Design review of a nanobody against a DUF1801 domain protein

The target was a DUF1801 domain-containing protein from Flavobacteriaceae: MKTIDGYIDEASEVTIPIISHLRVLIHKASPEITENIKWNSPSFELDGKIICSIMAFKKHVNFMFSHGKQFRDNPNLLVNIGEKFNMKGIKQITKISDLPDDKILIKYIQEAVRFSKGY

The starting binder was a 124-residue nanobody (VHH): DVQLVESGGGLVHPGGSLRLSCAASGRDSNFELMGWFRQAPGKDREFVAAIKTYGGITYYADSVQGRFTISRDNDKNSVYLQMNSLKPEDTAVYYCAASYTLRIYSRVSGYKYWGRGTQVTVSS

Here is the predicted structure of the unmutated complex.
Amino acid sequence: MKTIDGYIDEASEVTIPIISHLRVLIHKASPEITENIKWNSPSFELDGKIICSIMAFKKHVNFMFSHGKQFRDNPNLLVNIGEKFNMKGIKQITKISDLPDDKILIKYIQEAVRFSKGY
Amino acid sequence: DVQLVESGGGLVHPGGSLRLSCAASGRDSNFELMGWFRQAPGKDREFVAAIKTYGGITYYADSVQGRFTISRDNDKNSVYLQMNSLKPEDTAVYYCAASYTLRIYSRVSGYKYWGRGTQVTVSS
Repeated sequence: MKTIDGYIDEASEVTIPIISHLRVLIHKASPEITENIKWNSPSFELDGKIICSIMAFKKHVNFMFSHGKQFRDNPNLLVNIGEKFNMKGIKQITKISDLPDDKILIKYIQEAVRFSKGY
Repeated sequence: DVQLVESGGGLVHPGGSLRLSCAASGRDSNFELMGWFRQAPGKDREFVAAIKTYGGITYYADSVQGRFTISRDNDKNSVYLQMNSLKPEDTAVYYCAASYTLRIYSRVSGYKYWGRGTQVTVSS
């Protein structure tokens, strides 16, 4: 698979809504983000740097930032910490309600973009 | 908790125009694909047009190509169908449809979410 469209077409019925939800919010958070496939998984990049990635399995999705620096340096960004969310992303997402509210998730992505620009 | 709400249907003379709107709401309404289907009395629901959320790629049934234009406003989570040069055979209930997958864009089975429909009548 060479595109995120192709990745979604081959993903499981359980995970497709989760992948699509994340994809929409990532582009909403930063219109400049581009799509790629790296290590057979969606990669969301800015100026050649990976901002975040999606790894879909049969029954769950992991949403990962390239590093957790935006959270380590700014702990006030960590709100509503659940068992599935850590400084590197959100693991074991089995339904959209496992994700933070859209506005919060957009804010996390925007901070990851800011750190990638050297902030 | 997805809801699709169509509007803009009505009665129009042949050669006229209408613009249909479909607003998607709900936490789970971040779809990859949205489109329009129509159903005339006694007929199966048929594909009209679809648009991908990304890349601006659109699809049209042959019968509407060149007359209908589908568009999307991502800020309002809405899709629109501009229908020009309307003919009596365009008379139908028009349904908004949405899907998280891109596998099947032109068949009913490719869409999980549907609106209640809006009537379009093209008559003298």

The site was a mostly helical face of the target, spanning Asp5 to Lys28, with strand residue Glu35 and the stretch from Ile96 to Asp102. Both chains are numbered sequentially, without an antibody scheme. All structures and binding outcomes were computed, and none was measured. Each variant was built on the best design so far, the incumbent, and compared with it. Swaps always refer to the binder.

Variant 1. With Asn30Tyr in CDR1 and Leu102Phe in CDR3, predicted affinity increased. The starting design had no reliable pose, but now Tyr30 lay against target His21 and Val24, and Phe102 against target Asp5 and Asp9. The rings probably supplied broad packing surfaces, though their effects could not be separated. This pair became the incumbent.

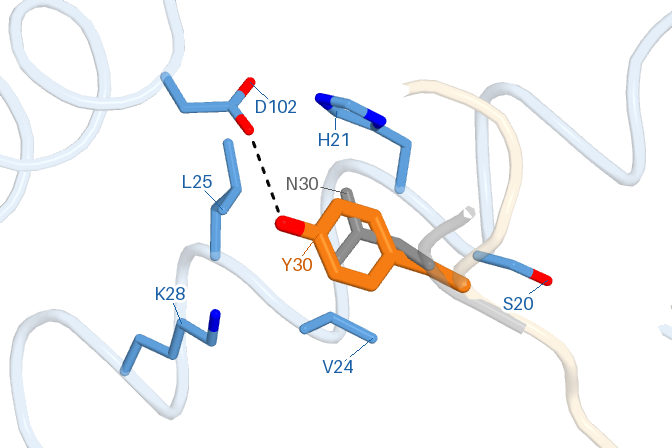
Asn30Tyr near target His21, Val24 and Asp102, with the old side chain gray, the new one orange and target residues blue. Only one of the repeated predictions is pictured each time, with dashes for its possible hydrogen bonds; only those that persist from model to model count as bonds in the text.

Variant 2. Arg27Gln, Tyr30Arg and Glu32Asp together made for a far worse predicted binder, with no dependable pose. Binder Arg27 had formed a salt bridge with target Asp102, and binder Glu32 another with target Arg23. The CDR1 swaps removed the first charge, shortened the reach of the second and replaced the Tyr30 ring, so no single cause stood out. All were dropped.

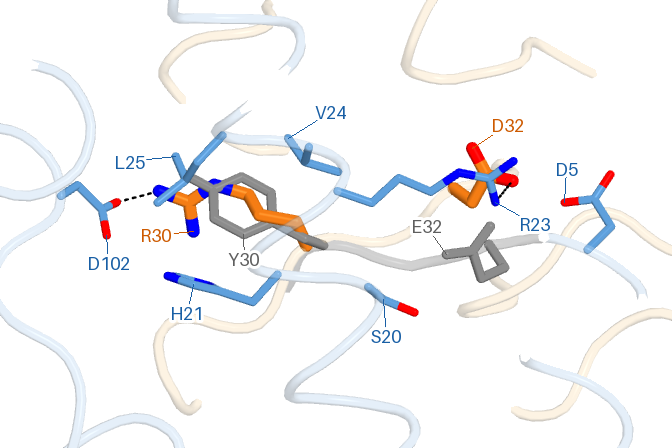
Tyr30Arg and Glu32Asp beside target Ser20, His21, Arg23 and Val24.

Variant 3. After Tyr54Arg in CDR2, the binder was predicted to hold the target more loosely than the incumbent did. The tyrosine had rested on target Arg23 and His27, whereas the variant could not be placed with confidence. A positive charge beside target Arg23 was plausibly unwelcome, and Tyr54 stayed.

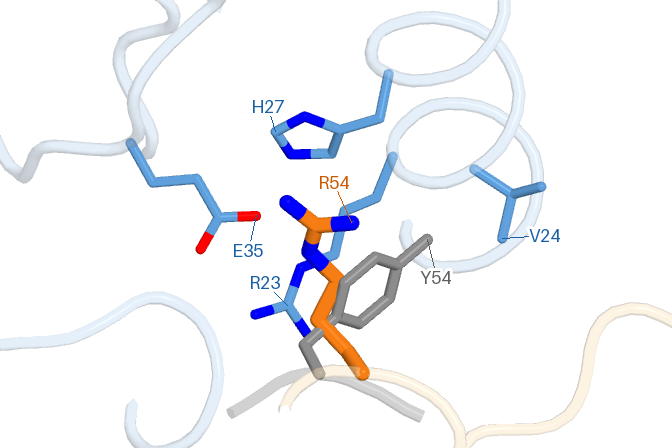
Tyr54Arg with target Arg23, Val24, His27 and Glu35.

Variant 4. Combining Tyr30His and Tyr54Asn seemed to hurt predicted binding severely. Two large rings that had packed along the target's His21 to His27 stretch became smaller, more polar side chains, and the pose turned uncertain. Lost packing was a likely cause, but could not be assigned to either swap. Neither was kept.

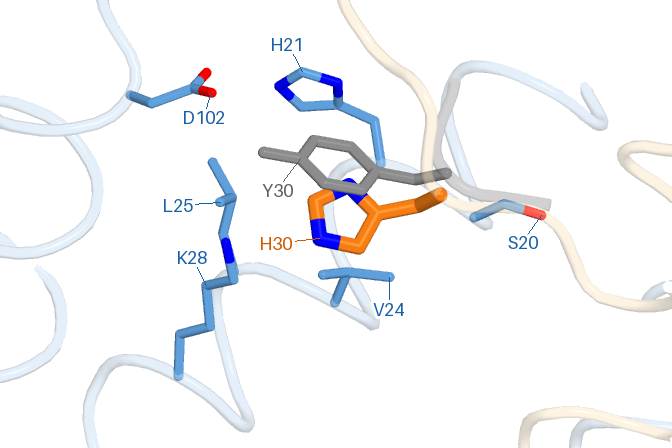
Tyr30His, with the variant laid onto the earlier design's pose, near target His21 and Val24.

Variant 5. The Tyr54Val variant's predicted affinity was roughly maintained. Valine still touched target Arg23 but no longer reached His27, while binder Tyr30 gained packing on target Asp102. Position 54 apparently tolerated a small nonpolar side chain better than a positive one. With no clear gain, the incumbent stood.

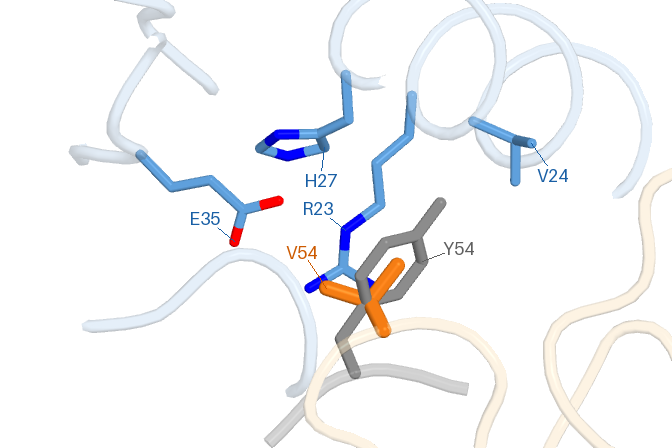
Tyr54Val with target Arg23, Val24 and His27.

Variant 6. Tyr100His in CDR3 made for a worse binder in the model. The tyrosine had covered target Ile16 and Pro17, and with histidine no convincing pose emerged. That nonpolar patch probably suited the larger, less polar ring, so Tyr100 was retained.

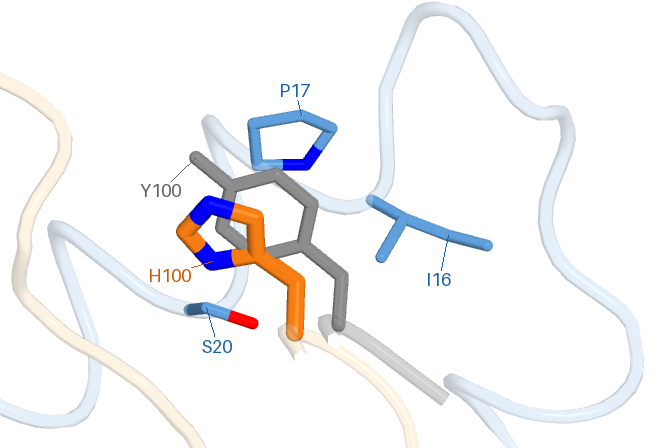
Tyr100His against target Ile16, Pro17 and Ser20.

Variant 7. After Thr101Arg in CDR3, the binder was expected to grip more tightly. Threonine had only grazed target Ile16. Arginine packed on it, formed a salt bridge with target Glu13 and hydrogen-bonded to the backbone of target Asp9 and Ala11. Its long chain and positive tip seemed well matched to this acidic end of a helix. Binder Tyr54 and Phe102 also gained hydrogen bonds, Tyr100 reached target Ser20, and the swap was carried forward.

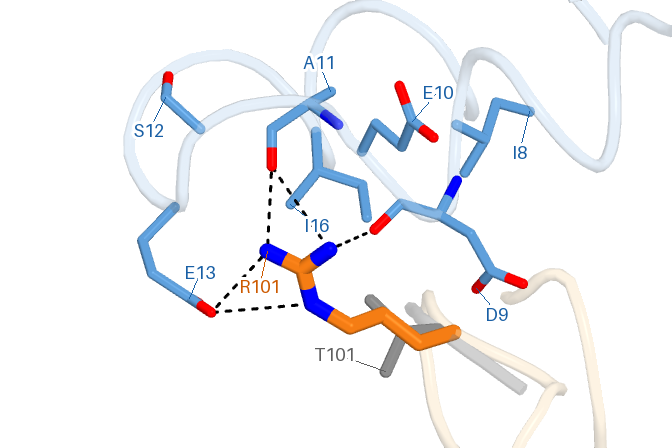
Thr101Arg among target Asp9, Ala11, Glu13 and Ile16.

Variant 8. Arg27Lys in CDR1 appeared to hurt modelled binding. Lysine preserved the packing on target Ile96 but lost the salt bridge to target Asp102, the hydrogen bond to target Pro100's backbone and the bond from its own backbone to target His21. Charge alone seemed insufficient, perhaps because arginine's broad tip can engage several acceptors at once. Arg27 stayed.

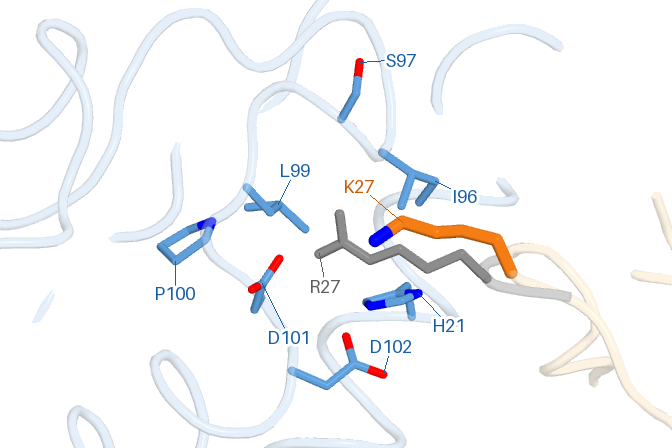
Arg27Lys near target His21, Ile96, Pro100 and Asp102.

Variant 9. With Gly55Arg in CDR2, predicted affinity decreased. Glycine had made no lasting contact, and arginine added a salt bridge to target Asp5. However, binder Glu32 and Tyr100 lost their packing on target Ser20, and Tyr54 lost its hydrogen bond to target Val24's backbone. The new bridge may have cost more in overall fit than it returned, and the variant was set aside.

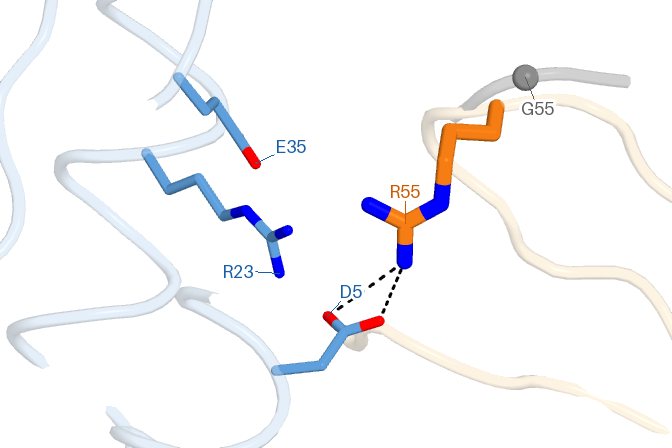
Gly55Arg, with the old binder laid onto the new pose, near target Asp5, Arg23 and Glu35.

Variant 10. Asp28Glu in CDR1 made for a better predicted binder. Aspartate had scarcely reached target Ile96, whereas glutamate, one methylene longer, packed on it. Binder Tyr30 gained contact with target Lys28 but lost a hydrogen bond to target Asp102, and Tyr54 lost its contacts with target Val24. The extra reach may have helped, though these mixed changes did not fully explain the result. Glu28 joined the incumbent.

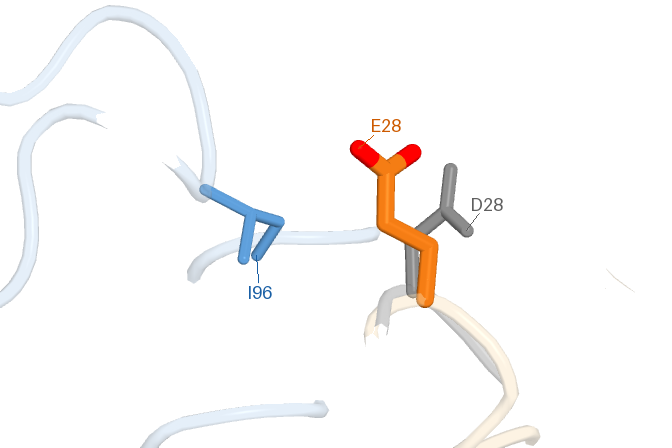
Asp28Glu beside target Ile96.

Variant 11. After Tyr54Phe, the binder was predicted to hold on more tightly. Phenylalanine kept the packing on target Arg23 and His27 and added Val24. Binder Tyr30 regained its hydrogen bond to target Asp102, while Phe102 lost one to target Asp9. The hydroxyl, no longer bonded to target Val24 in the incumbent, seemed dispensable, and a wholly nonpolar ring may have settled better. The swap was adopted.

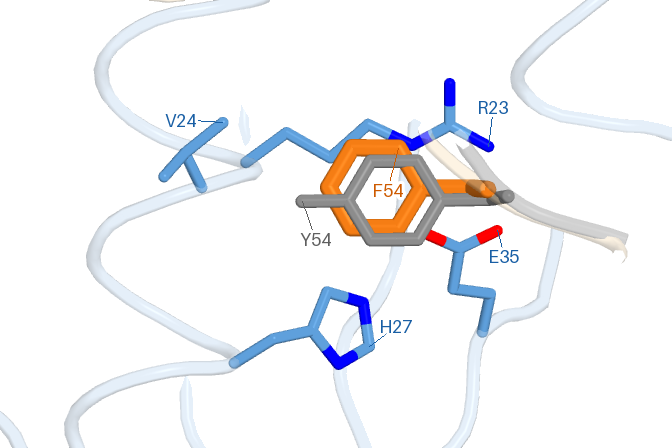
Tyr54Phe with target Arg23, Val24 and His27.

Variant 12. Glu32Gly, Thr53Trp and Gly55Arg together seemed to help predicted binding. Glycine in CDR1 gave up a salt bridge to target Arg23 and a hydrogen bond to Ser20, but also removed a negative charge close to target Asp5. In CDR2, Trp53 spread over target Val24, His27 and Lys28, where threonine had made no stable contact, while Arg55 found no regular partner. Binder Tyr30, Arg101 and Phe102 each gained a hydrogen bond involving backbone, though Tyr30 left target Lys28. This comparison could not divide the credit, and all three swaps went forward.

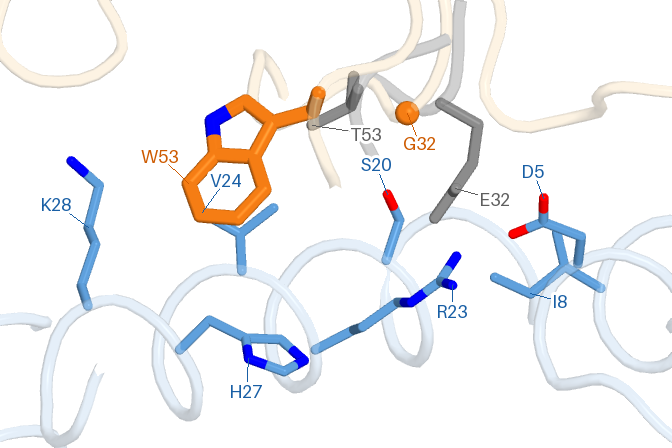
Glu32Gly and Thr53Trp near target Asp5, Ser20, Arg23, Val24, His27 and Lys28.

Variant 13. The Tyr30Ser variant's computed affinity fell. Tyrosine had packed on target His21, Val24, Leu25 and Asp102 and hydrogen-bonded to Ser20 and Asp102, whereas serine touched only Ser20 and Val24. Binder Trp53 also lost much of its packing, and Lys52 its salt bridge to target Asp5. This suggested that the ring helped seat CDR2 as well, and Tyr30 remained.

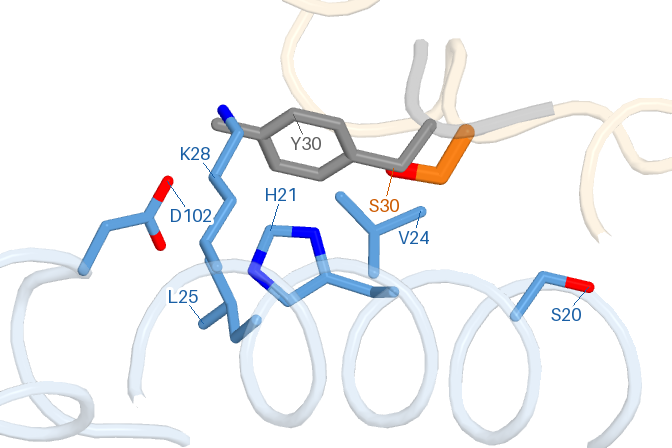
Tyr30Ser among target Ser20, His21, Val24, Leu25 and Asp102.

Variant 14. The reversion Trp53Thr made for a worse predicted binder. The packing on target Val24, His27 and Lys28 vanished, as did a hydrogen bond from the backbone of binder framework residue Asn74 to target Lys28. This isolated a contribution from tryptophan, probably because its large ring spanned a gap that threonine could not. Trp53 was kept.

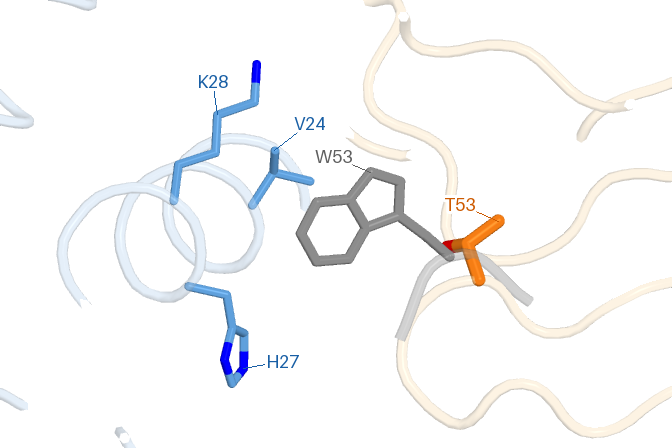
Trp53Thr facing target Val24, His27 and Lys28.

Variant 15. After Trp53Val and Arg101Thr, the modelled hold was looser than the incumbent's. Valine, though nonpolar, made no sustained contact. Threonine packed on target Asp9 and Ile16 but lacked arginine's salt bridge and hydrogen bonds. Binder Asn74 also lost its bond to target Lys28, and Tyr100 its contact with target Ser20. Both swaps probably cost something, and neither was retained.

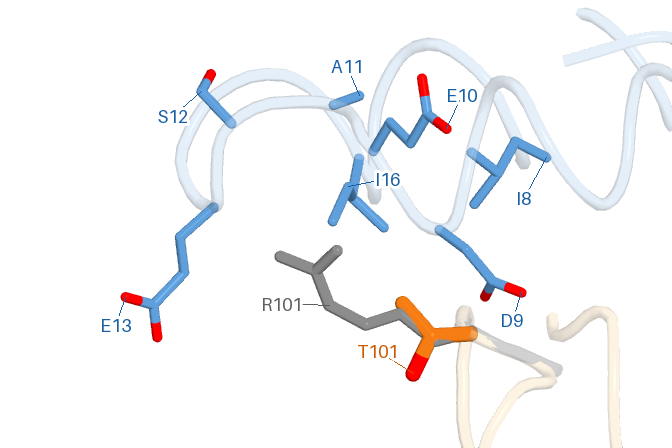
Arg101Thr near target Ile8, Asp9, Ala11, Glu13 and Ile16.

Variant 16. Arg101Asn seemed to weaken predicted binding. Asparagine merely rested on target Asp9, losing the bonds to the backbone of target Ile8, Asp9 and Ala11, the Glu13 salt bridge and the Ile16 packing. A short, neutral polar group apparently could not replace arginine's reach and charge. The incumbent was unchanged.

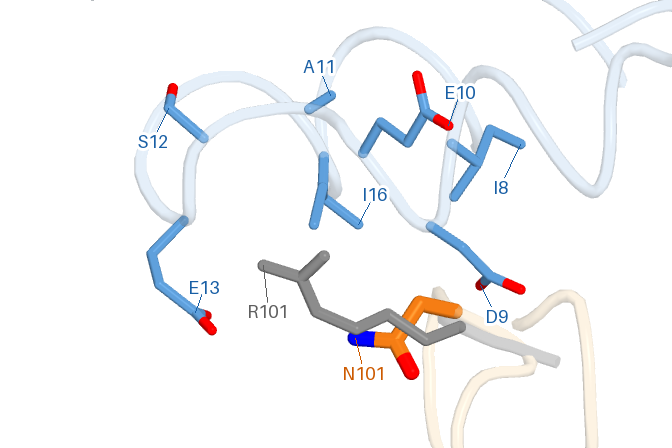
Arg101Asn near target Ile8, Asp9, Ala11, Glu13 and Ile16.

The best design overall was variant 12, which had a confidently modelled interface and was predicted to bind far better than the start. It carried Asp28Glu, Asn30Tyr, Glu32Gly, Thr53Trp, Tyr54Phe, Gly55Arg, Thr101Arg and Leu102Phe: DVQLVESGGGLVHPGGSLRLSCAASGRESYFGLMGWFRQAPGKDREFVAAIKWFRGITYYADSVQGRFTISRDNDKNSVYLQMNSLKPEDTAVYYCAASYRFRIYSRVSGYKYWGRGTQVTVSS

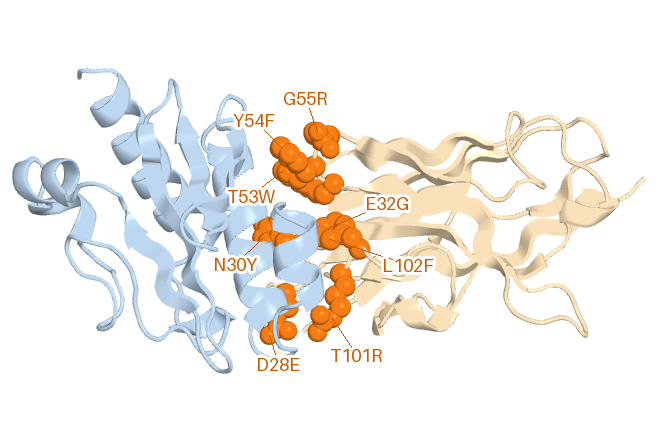
The whole final complex, with the target pale blue, the binder pale orange and side chains that differ from the start as orange spheres.

The predictions favored large rings along the target's helical face, flanked by two arginines. Binder Tyr100 covered target Ile16 and Pro17, Tyr30 lay on target His21, Val24 and Leu25, and Trp53 spanned target Val24, His27 and Lys28. Position 54 did best with phenylalanine, which finished against target His27 and Glu35. At one end, binder Arg27 engaged target Asp102 and the Pro100 backbone, with Glu28 alongside on target Ile96. At the other, binder Arg101 engaged target Glu13 and the nearby backbone. Binder Lys52, Phe102 and Arg103 added contacts around target Asp5 and Asp9, but, like Gly32, were never tested alone.

The predictions argued against smaller side chains at binder positions 30, 53 and 100, lysine at 27, arginine at 54, and short neutral residues at 101. They gave no evidence that Arg55 helped, and its one solo test suggested avoiding a new salt bridge that comes at the expense of neighboring contacts.